# Nanobody variants against a Thalassospira acetyltransferase

The target is an acetyltransferase from Thalassospira.

Target sequence: MTIRPFQDSDAPALIAVFHRAVHELATRAYGPEQIAVWSELCPTPEQLCEIMNDGRVTFVAINENDEPVGFTDVEADGHIRFLYASPDIAGTGQVQTLYDALEAKALELGIGKLYCEASELAKSFMLKQGFSVVERRDFELRGVPIHNYAVEKRLRPRT

Starting nanobody, numbered sequentially along the chain: EVQLVESGGGVVQPGGSLRLSCAASGFTFKLYGMSWVRQAPGKGPEWVSWISGDSGYKFYADSVKGRFTISRDNSKNTLYLQMNSLRPEDTALYYCARDGGRPGPGPFRYSSQGTLVTVSS

The two are predicted to dock like this:
């Protein structure tokens, strides 16, 4: 597995990864209506290109067949918008490698805190990386209850 | 750099109306959901409302449902909150916030002073 910056040609495959990852979560933690709302809020490939080209740091995982199988990012203030991987690489240590590349780069850039809005499954992974839950947030979209977790990790002590 | 600038606050009697605006710059506005958050004197932040990037989804806290309307104009990079039937308990400093790219309120990322709404007789 190779990790490199996002390229516009990655977008269709990464959106497919997003939808596969979200669908797999339906069998673990979320009902079909929650998954449908989550899927409807997914960026299009064109929108993903606009997001990933806005100056943030990007990370795309490429398998042995040169296929994109995961992605993440970090903005200058430490915010992570995406952390998605194909179900085919879940539990293989490859998601850890993707996250480690993000954290290493964040440290290189002097970012003091990482933070994001995690689903139930992402929360478990982020806690293993040393993140803490700041708040559980419950809301409702078109009558469908949805929740996520504000999670954060300090990369350096205050000086 | 991401900048969010709120305006439209003021003093109003109970039952009155105000319209808040939030001017956004430094990011592709249409690609992010947006929230209004308020902080009453002596209290922590309270999430008020959220709107998706394309306005296809909206959410309101129970305390404001039926009285407040969130909207946006992506051509002007501006978020709005129409507040009707105002009550003294709506008195607060109101902020806009960019979401984290998932449904609902993101981390409260404030880069401005907010706009003060005072509802008193």
């Amino acid at each position: 597995m190779t990790i490199r910056p996002f390229q516009d040609s990655d977008a269709p495959a990464l959106i497919a990864v997003f939808h596969r990852a979200v669908h797999e979560l339906a069998t673990r933690a979320y009902g079909p209506e929650q998954i449908a709302v989550w899927s409807e809020l997914c960026p299009t490939p064109e929108q993903l290109c606009e997001i990933m080209n806005d100056g943030r740091v990007t990370f795309v995982a490429i398998n042995e067949n040169d296929e994109p199988v995961g992605f993440t990012d970090v903005e200058a203030d430490g915010h992570i918008r995406f952390l998605y991987a194909s179900p085919d690489i879940a539990g293989t240590g490859q998601v850890q490698t993707l996250y480690d590349a993000l954290e290493a780069k964040a440290l290189e850039l002097g970012i003091g805190k990482l933070y994001c809005e995690a689903s139930e499954l992402a929360k478990s992974f982020m806690l293993k990386q040393g993140f803490s839950v700041v708040e559980r947030r419950d809301f409702e979209l078109r009558g469908v209850p949805i929740h996520n977790y504000a999670v954060e990790k300090r990369l350096r002590p205050r000086t | 750099e991401v900048q969010l600038v709120e305006s439209g606050g003021g003093v109003v009697q109970p039952g009155g109306s105000l319209r808040l605006s939030c001017a956004a710059s430094g990011f592709t506005f249409k690609l992010y959901g947006m929230s209004w958050v308020r902080q009453a004197p002596g209290k922590g932040p309270e999430w008020v409302s959220w709107i998706s990037g394309d306005s296809g989804y909206k959410f309101y806290a129970d305390s404001v449902k039926g009285r407040f309307t969130i909207s946006r104009d992506n051509s002007k990079n501006t978020l709005y909150l129409q507040m009707n039937s105002l009550r003294p308990e709506d008195t607060a400093l109101y902020y806009c916030a960019r979401d984290g790219g998932r449904p609902g309120p993101g981390p409260f990322r404030y880069s401005s002073q907010g706009t003060l709404v005072t509802v008193s007789s």

All structures and outcomes here are computed predictions, and no binding has been measured.

Step 1. When G100->A is introduced into the starting design, predicted binding is weakened. Binder G100 lightly brushes target H79, R81 and E117, and with alanine there the binder can no longer be placed reliably. Since only a methyl group is added, the loop probably depends on the small size or backbone freedom of glycine.

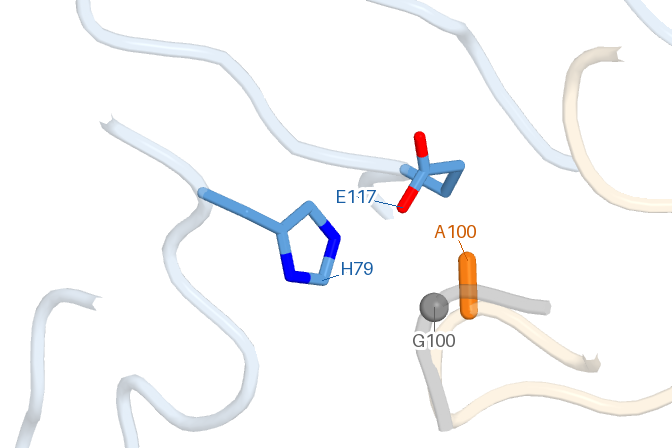
Binder G100->A near target H79 and E117, with the old side chain in gray, the new one in orange and target residues in blue. In every panel, a dashed line is a polar contact in that particular model; the discussion ignores those that don't recur across predictions.

Step 2. The binder with P103->F + P105->F is a weaker predicted hit than the best design so far, still the starting sequence. Binder P103 rests against target L141 and L41, and P105 against target R137 and F139, while their backbones hydrogen-bond to target N148 and R137, respectively. The variant has no well-defined binding mode. Phenylalanines keep these positions hydrophobic but add bulk and release the backbone, which may distort the loop.

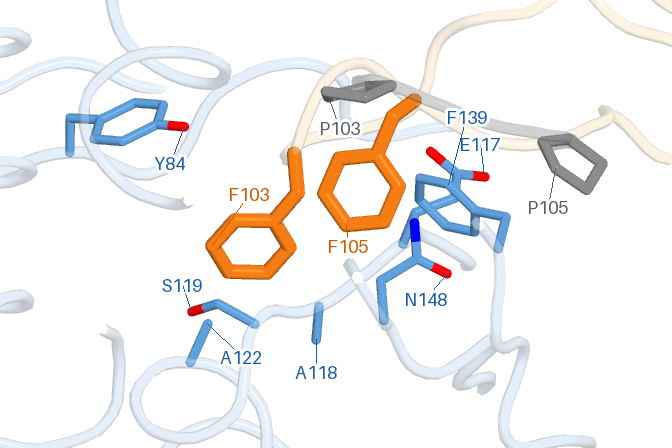
Binder P103->F + P105->F, overlaid on the earlier pose, with target residues including Y84, F139 and N148.

Step 3. After F59->K, the binder is predicted to hold the target far more loosely than the best design so far does. Binder F59 lies against target F139 and E140, whereas the lysine variant yields no trustworthy complex. Lysine could in principle pair with that glutamate, but the result suggests that the ring's nonpolar contact matters more.

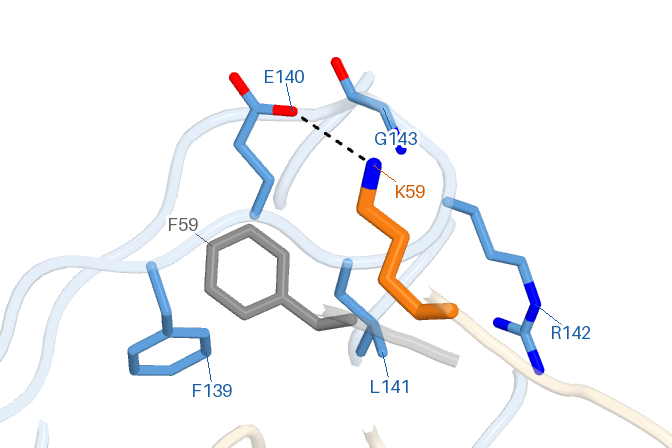
Binder F59->K beside the target stretch from F139 to G143.

Step 4. In the G100->Y + G106->I variant, predicted recognition of the target is poorer. Binder G100 sits close to target H79, R81 and E117, and the backbone of binder G106 hydrogen-bonds to target R137. With both glycines replaced by bulky residues, the binder's placement is uncertain. Step 1 suggests that position 100 could account for the loss, so the isoleucine cannot be judged separately.

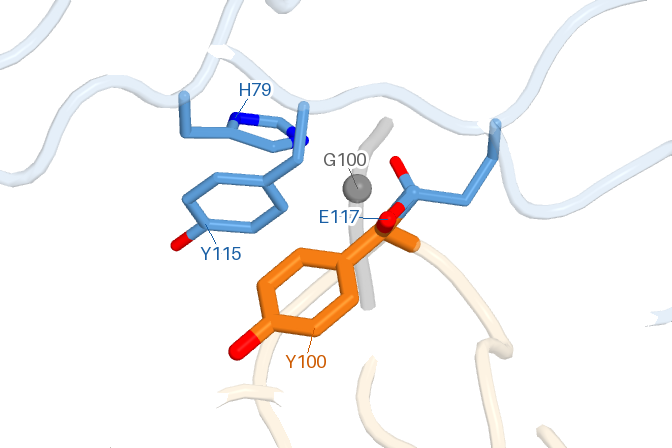
Binder G100->Y with target H79, Y115 and E117.

Step 5. The R102->Y + P103->F variant loses predicted affinity. Binder R102 hydrogen-bonds to target Y84 and to the backbone of target E117, also lying against that residue, while binder P103 meets target L41 and L141. No dependable new contacts emerge. Adjacent aromatic rings may fit poorly where a slender polar side chain and a compact proline sit, though their effects are not separated.

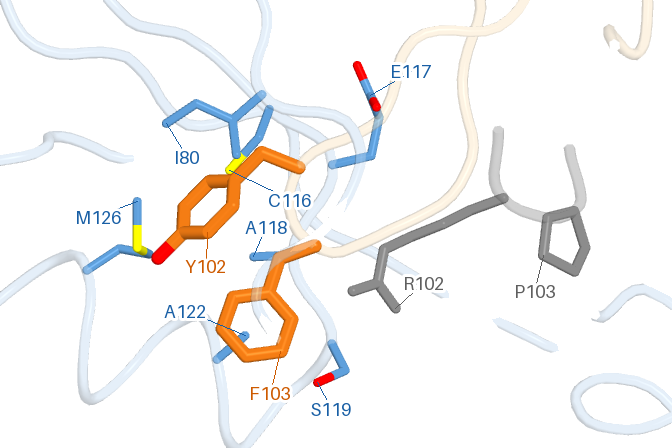
Binder R102->Y + P103->F, overlaid on the earlier pose, with target residues including I80, E117 and M126.

Step 6. Under Y57->E + P103->Y, predicted binding is worse. Binder Y57 hydrogen-bonds to target E40 and leans on target E40, L41 and R142, and binder P103 shares the contact with target L41. The variant does not settle into a clear pose. Glutamate near target E40 could be repelled, and tyrosine could crowd the proline's site, so either may contribute.

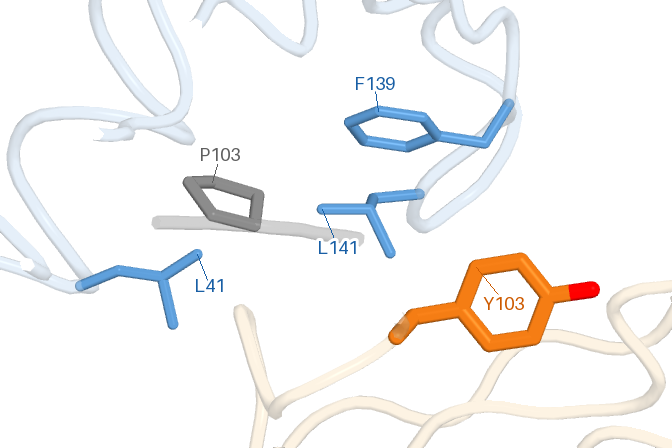
Binder P103->Y, overlaid on the earlier pose, with target L41, F139 and L141.

Step 7. When K30->R + K58->I is introduced into the best design so far, predicted binding is improved. Binder R30 keeps the salt bridge that lysine makes with target E50. Binder K58 has no lasting contact, while I58 just reaches target E140 and L141. Arginine's broader charged group or isoleucine's preference for a strand conformation might help, but these small contact changes do not clearly explain the gain. Both replacements are carried forward.

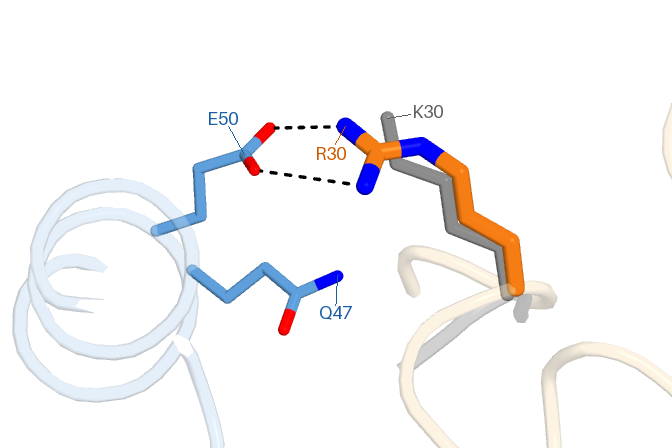
Binder K30->R with target Q47 and E50.

Step 8. The binder with G101->P + P107->S is a far weaker predicted hit than the best design so far, now that of step 7. Binder G101 grazes target R81, and binder P107 sits against target H79, Y115 and E117. The variant cannot be positioned with confidence. Stiffening the loop at one point while loosening it and removing a nonpolar ring at another plausibly changes its shape.

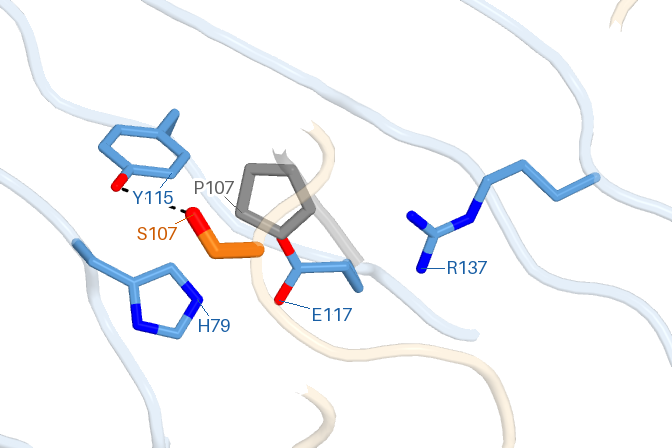
Binder P107->S with target H79, Y115, E117 and R137.

Step 9. After G100->M + G101->D, the binder is expected to grip the target far more loosely than the best design so far does. Both binder glycines skim target R81, and G100 also approaches target H79 and E117. Aspartate might seem a good partner for that arginine, but no reliable complex emerges. As in step 1, glycine here seems to matter more than its faint contacts imply.

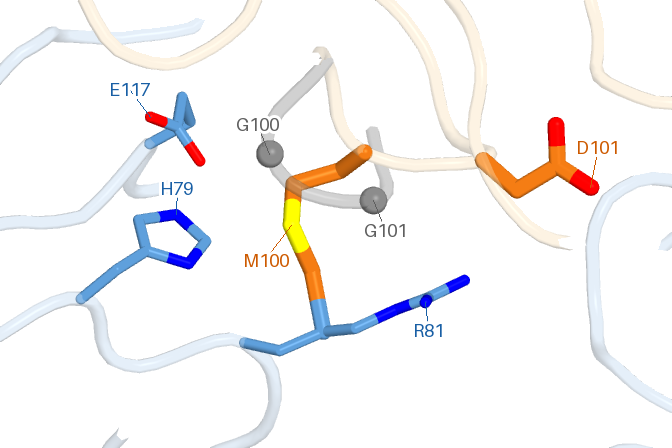
Binder G100->M + G101->D with target H79, R81 and E117.

Step 10. In the P103->M + R109->H variant, modelled recognition of the target is poorer. The pose shifts: binder P103 contacts target W38, L41, F139 and L141, whereas M103 lies against target L83, C116 and A122 and hydrogen-bonds through its backbone to target S119. Binder H109 still touches target Y115 but lacks the arginine's hydrogen bond to it and its salt bridges with target E75 and D77. Binder G101 and R102 gain contacts with target E117 and L41, respectively, while binder W47, G56 and Y57 lose theirs with target F139, R142 and V37. The new arrangement apparently gives up more than it gains.

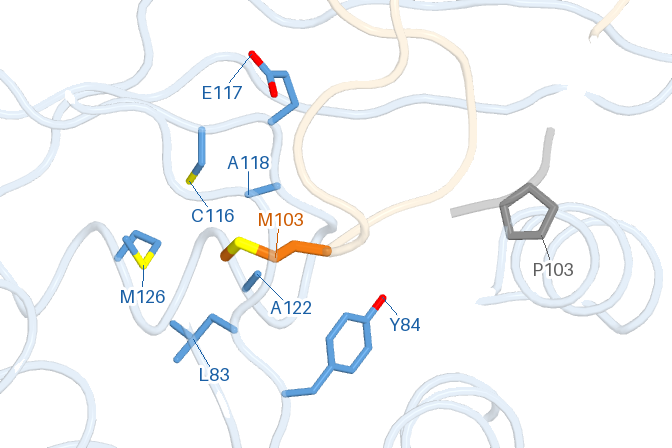
Binder P103->M, with the old binder overlaid on the new pose, among target residues including L83, C116 and A122.

Step 11. The Y57->F + R109->L variant gains predicted affinity. Binder F57 covers target V37, E40, L41, L141 and R142 as tyrosine does, without the hydrogen bond to target E40. Binder L109 gives up the arginine's interactions with target E75, D77 and Y115 and forms no stable contact of its own. Elsewhere, the backbone of binder P103 gains a hydrogen bond to target R137, and binder F59 loses touch with target E140. The lost polar contacts therefore look dispensable, and phenylalanine may suit its partly hydrophobic patch, but neither replacement can be credited alone. Both are carried forward.

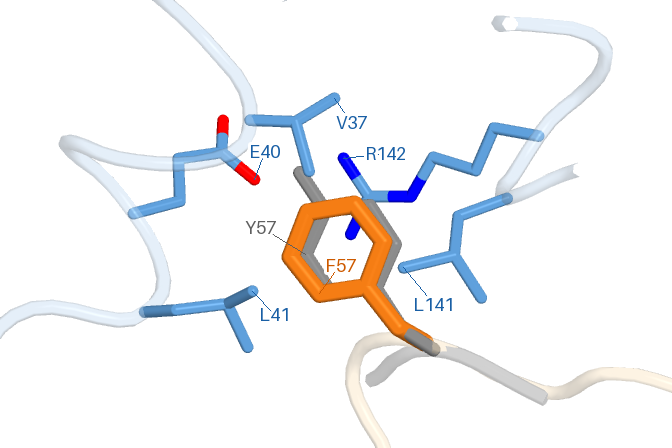
Binder Y57->F with target V37, E40, L41, L141 and R142.

Step 12. Under G53->I, predicted binding is better. Binder G53 has no persistent target contact, and I53 only brushes target Q47, while the hydrogen bond from binder P103 to target R137 disappears again. The contacts do not account for the improvement, although isoleucine may fill a little space or steady its own loop. The replacement joins the best design so far.

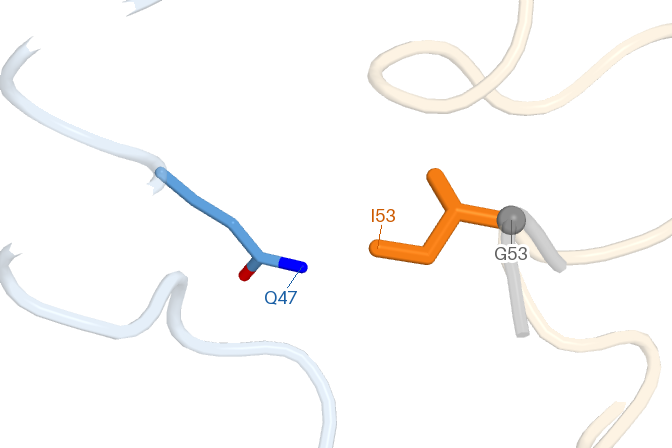
Binder G53->I beside target Q47.

Step 13. When L109->E is introduced into the best design so far, predicted binding is greatly weakened. Binder L109 makes no regular contact with the target. E109 gains a hydrogen bond to target Y115 but brings its negative charge close to target D77. Repulsion probably outweighs the new bond, which fits a neutral leucine being acceptable here.

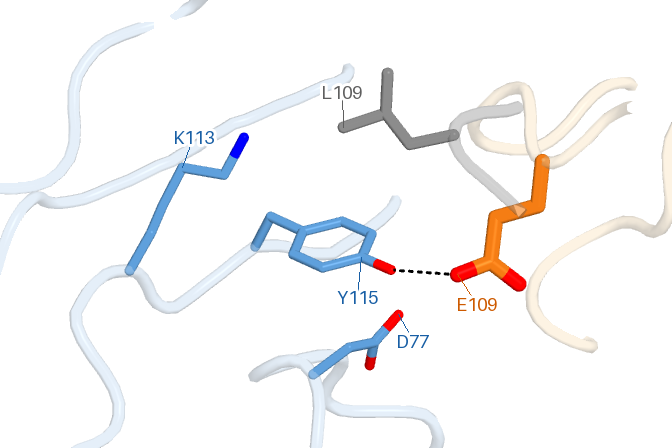
Binder L109->E with target D77, K113 and Y115.

Step 14. The binder with L31->Y + G104->D is a much weaker predicted hit than the best design so far. Binder L31 nestles against Q47, E50 and I51 on a target helix, with a backbone hydrogen bond to target R81, and binder G104 grazes target R137. The variant's binding mode is unresolved. Tyrosine may be too large for the helix surface, or aspartate may disturb a turn that needs glycine.

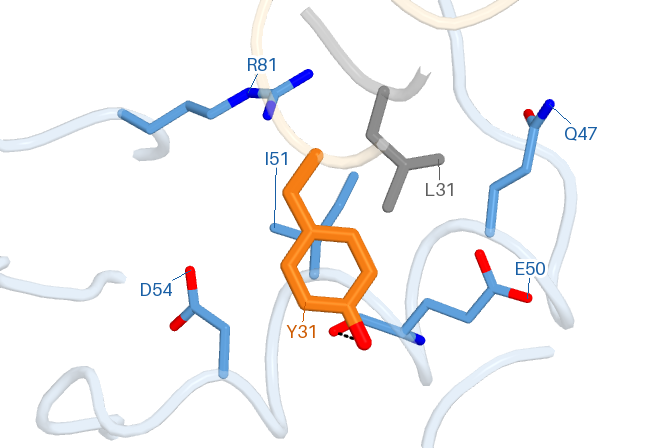
Binder L31->Y with target Q47, E50, I51, D54 and R81.

Step 15. After F57->Y + P105->L, the binder is predicted to hold on far more loosely than the best design so far does. Binder F57 covers the patch around target L41 and L141, and binder P105 rests on target R137; the variant has no credible placement. Because tyrosine at 57 supports a defined complex in earlier designs, losing the proline is the likelier cause, though it is not tested alone.

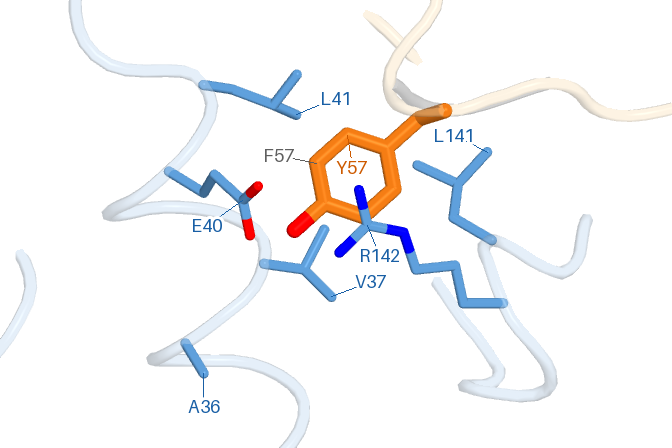
Binder F57->Y, overlaid on the earlier pose, with target residues including V37, E40, L41 and R142.

Step 16. In the G56->E + G100->K variant, computed recognition of the target is far poorer. Binder E56 keeps the glycine's backbone hydrogen bond to target R142 and adds a salt bridge with it. In place of glycine's faint contacts, binder K100 forms salt bridges with target E75 and D77 and presses against target H79. However, binder L31 loses its contact with target I51 and its hydrogen bond to target R81. The added charge pairs seem to come at the expense of the fit elsewhere.

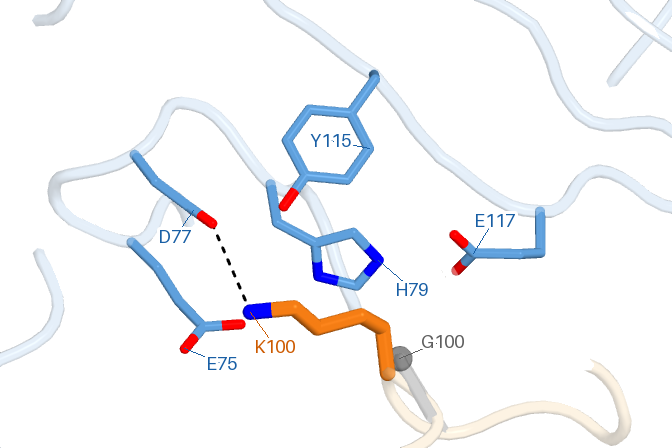
Binder G100->K with target E75, D77, H79, Y115 and E117.

Step 17. The G56->N + R102->Y variant loses predicted affinity. Binder N56 preserves the backbone hydrogen bond to target R142. Binder Y102 still hydrogen-bonds to target Y84 and adds a hydrogen bond and packing with target W38, but loses the arginine's hold on target E117 and its backbone. That exchange may be unfavorable, although a cost from the asparagine cannot be excluded.

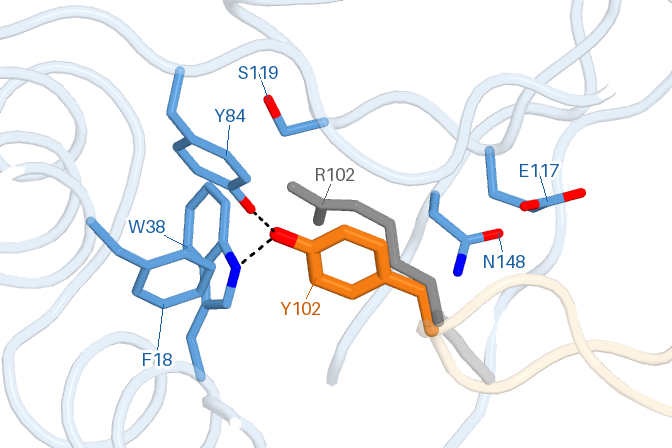
Binder R102->Y with target residues including W38, Y84 and E117.

The best design overall comes from step 12 and carries K30->R + G53->I + Y57->F + K58->I + R109->L. Its predicted binding is far better than that of the start, and its interface is modelled with moderate confidence.

Final sequence: EVQLVESGGGVVQPGGSLRLSCAASGFTFRLYGMSWVRQAPGKGPEWVSWISIDSGFIFYADSVKGRFTISRDNSKNTLYLQMNSLRPEDTALYYCARDGGRPGPGPFLYSSQGTLVTVSS

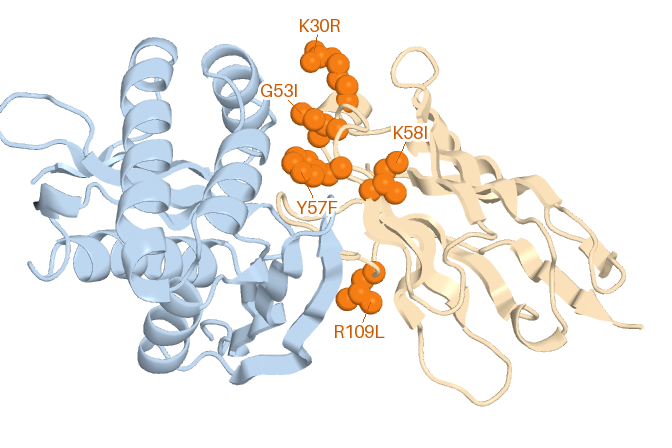
The whole final complex, with the target in pale blue, the binder in pale orange and side chains that differ from the start as orange spheres.

The predictions favor a binder that covers the target's hydrophobic surface at V37, W38, L41, F139 and L141 with aromatic side chains (binder W47, W50, F57 and F59) and a compact proline (binder P103). On the target helix bearing E50, they favor a positive residue at binder position 30 and a leucine at 31. Polar anchors complete the interface: binder Y32 with target R56, binder R98 with target E75, binder R102 with target Y84 and E117, and the backbone of binder G56 with target R142. Binder P105 and P107 set their rings against target R137 and Y115. Aliphatic residues at binder positions 53, 58 and 109 accompany better predictions despite little contact, with only I53 tested alone.

The predictions disfavor lysine at binder position 59, a negative charge at binder position 109 near target D77, and even a small side chain in place of binder G100. Every variant that alters the binder's glycine- and proline-rich stretch from 100 to 107 fares worse, even with new salt bridges. Most of those replacements come in pairs, but together they favor leaving that loop intact.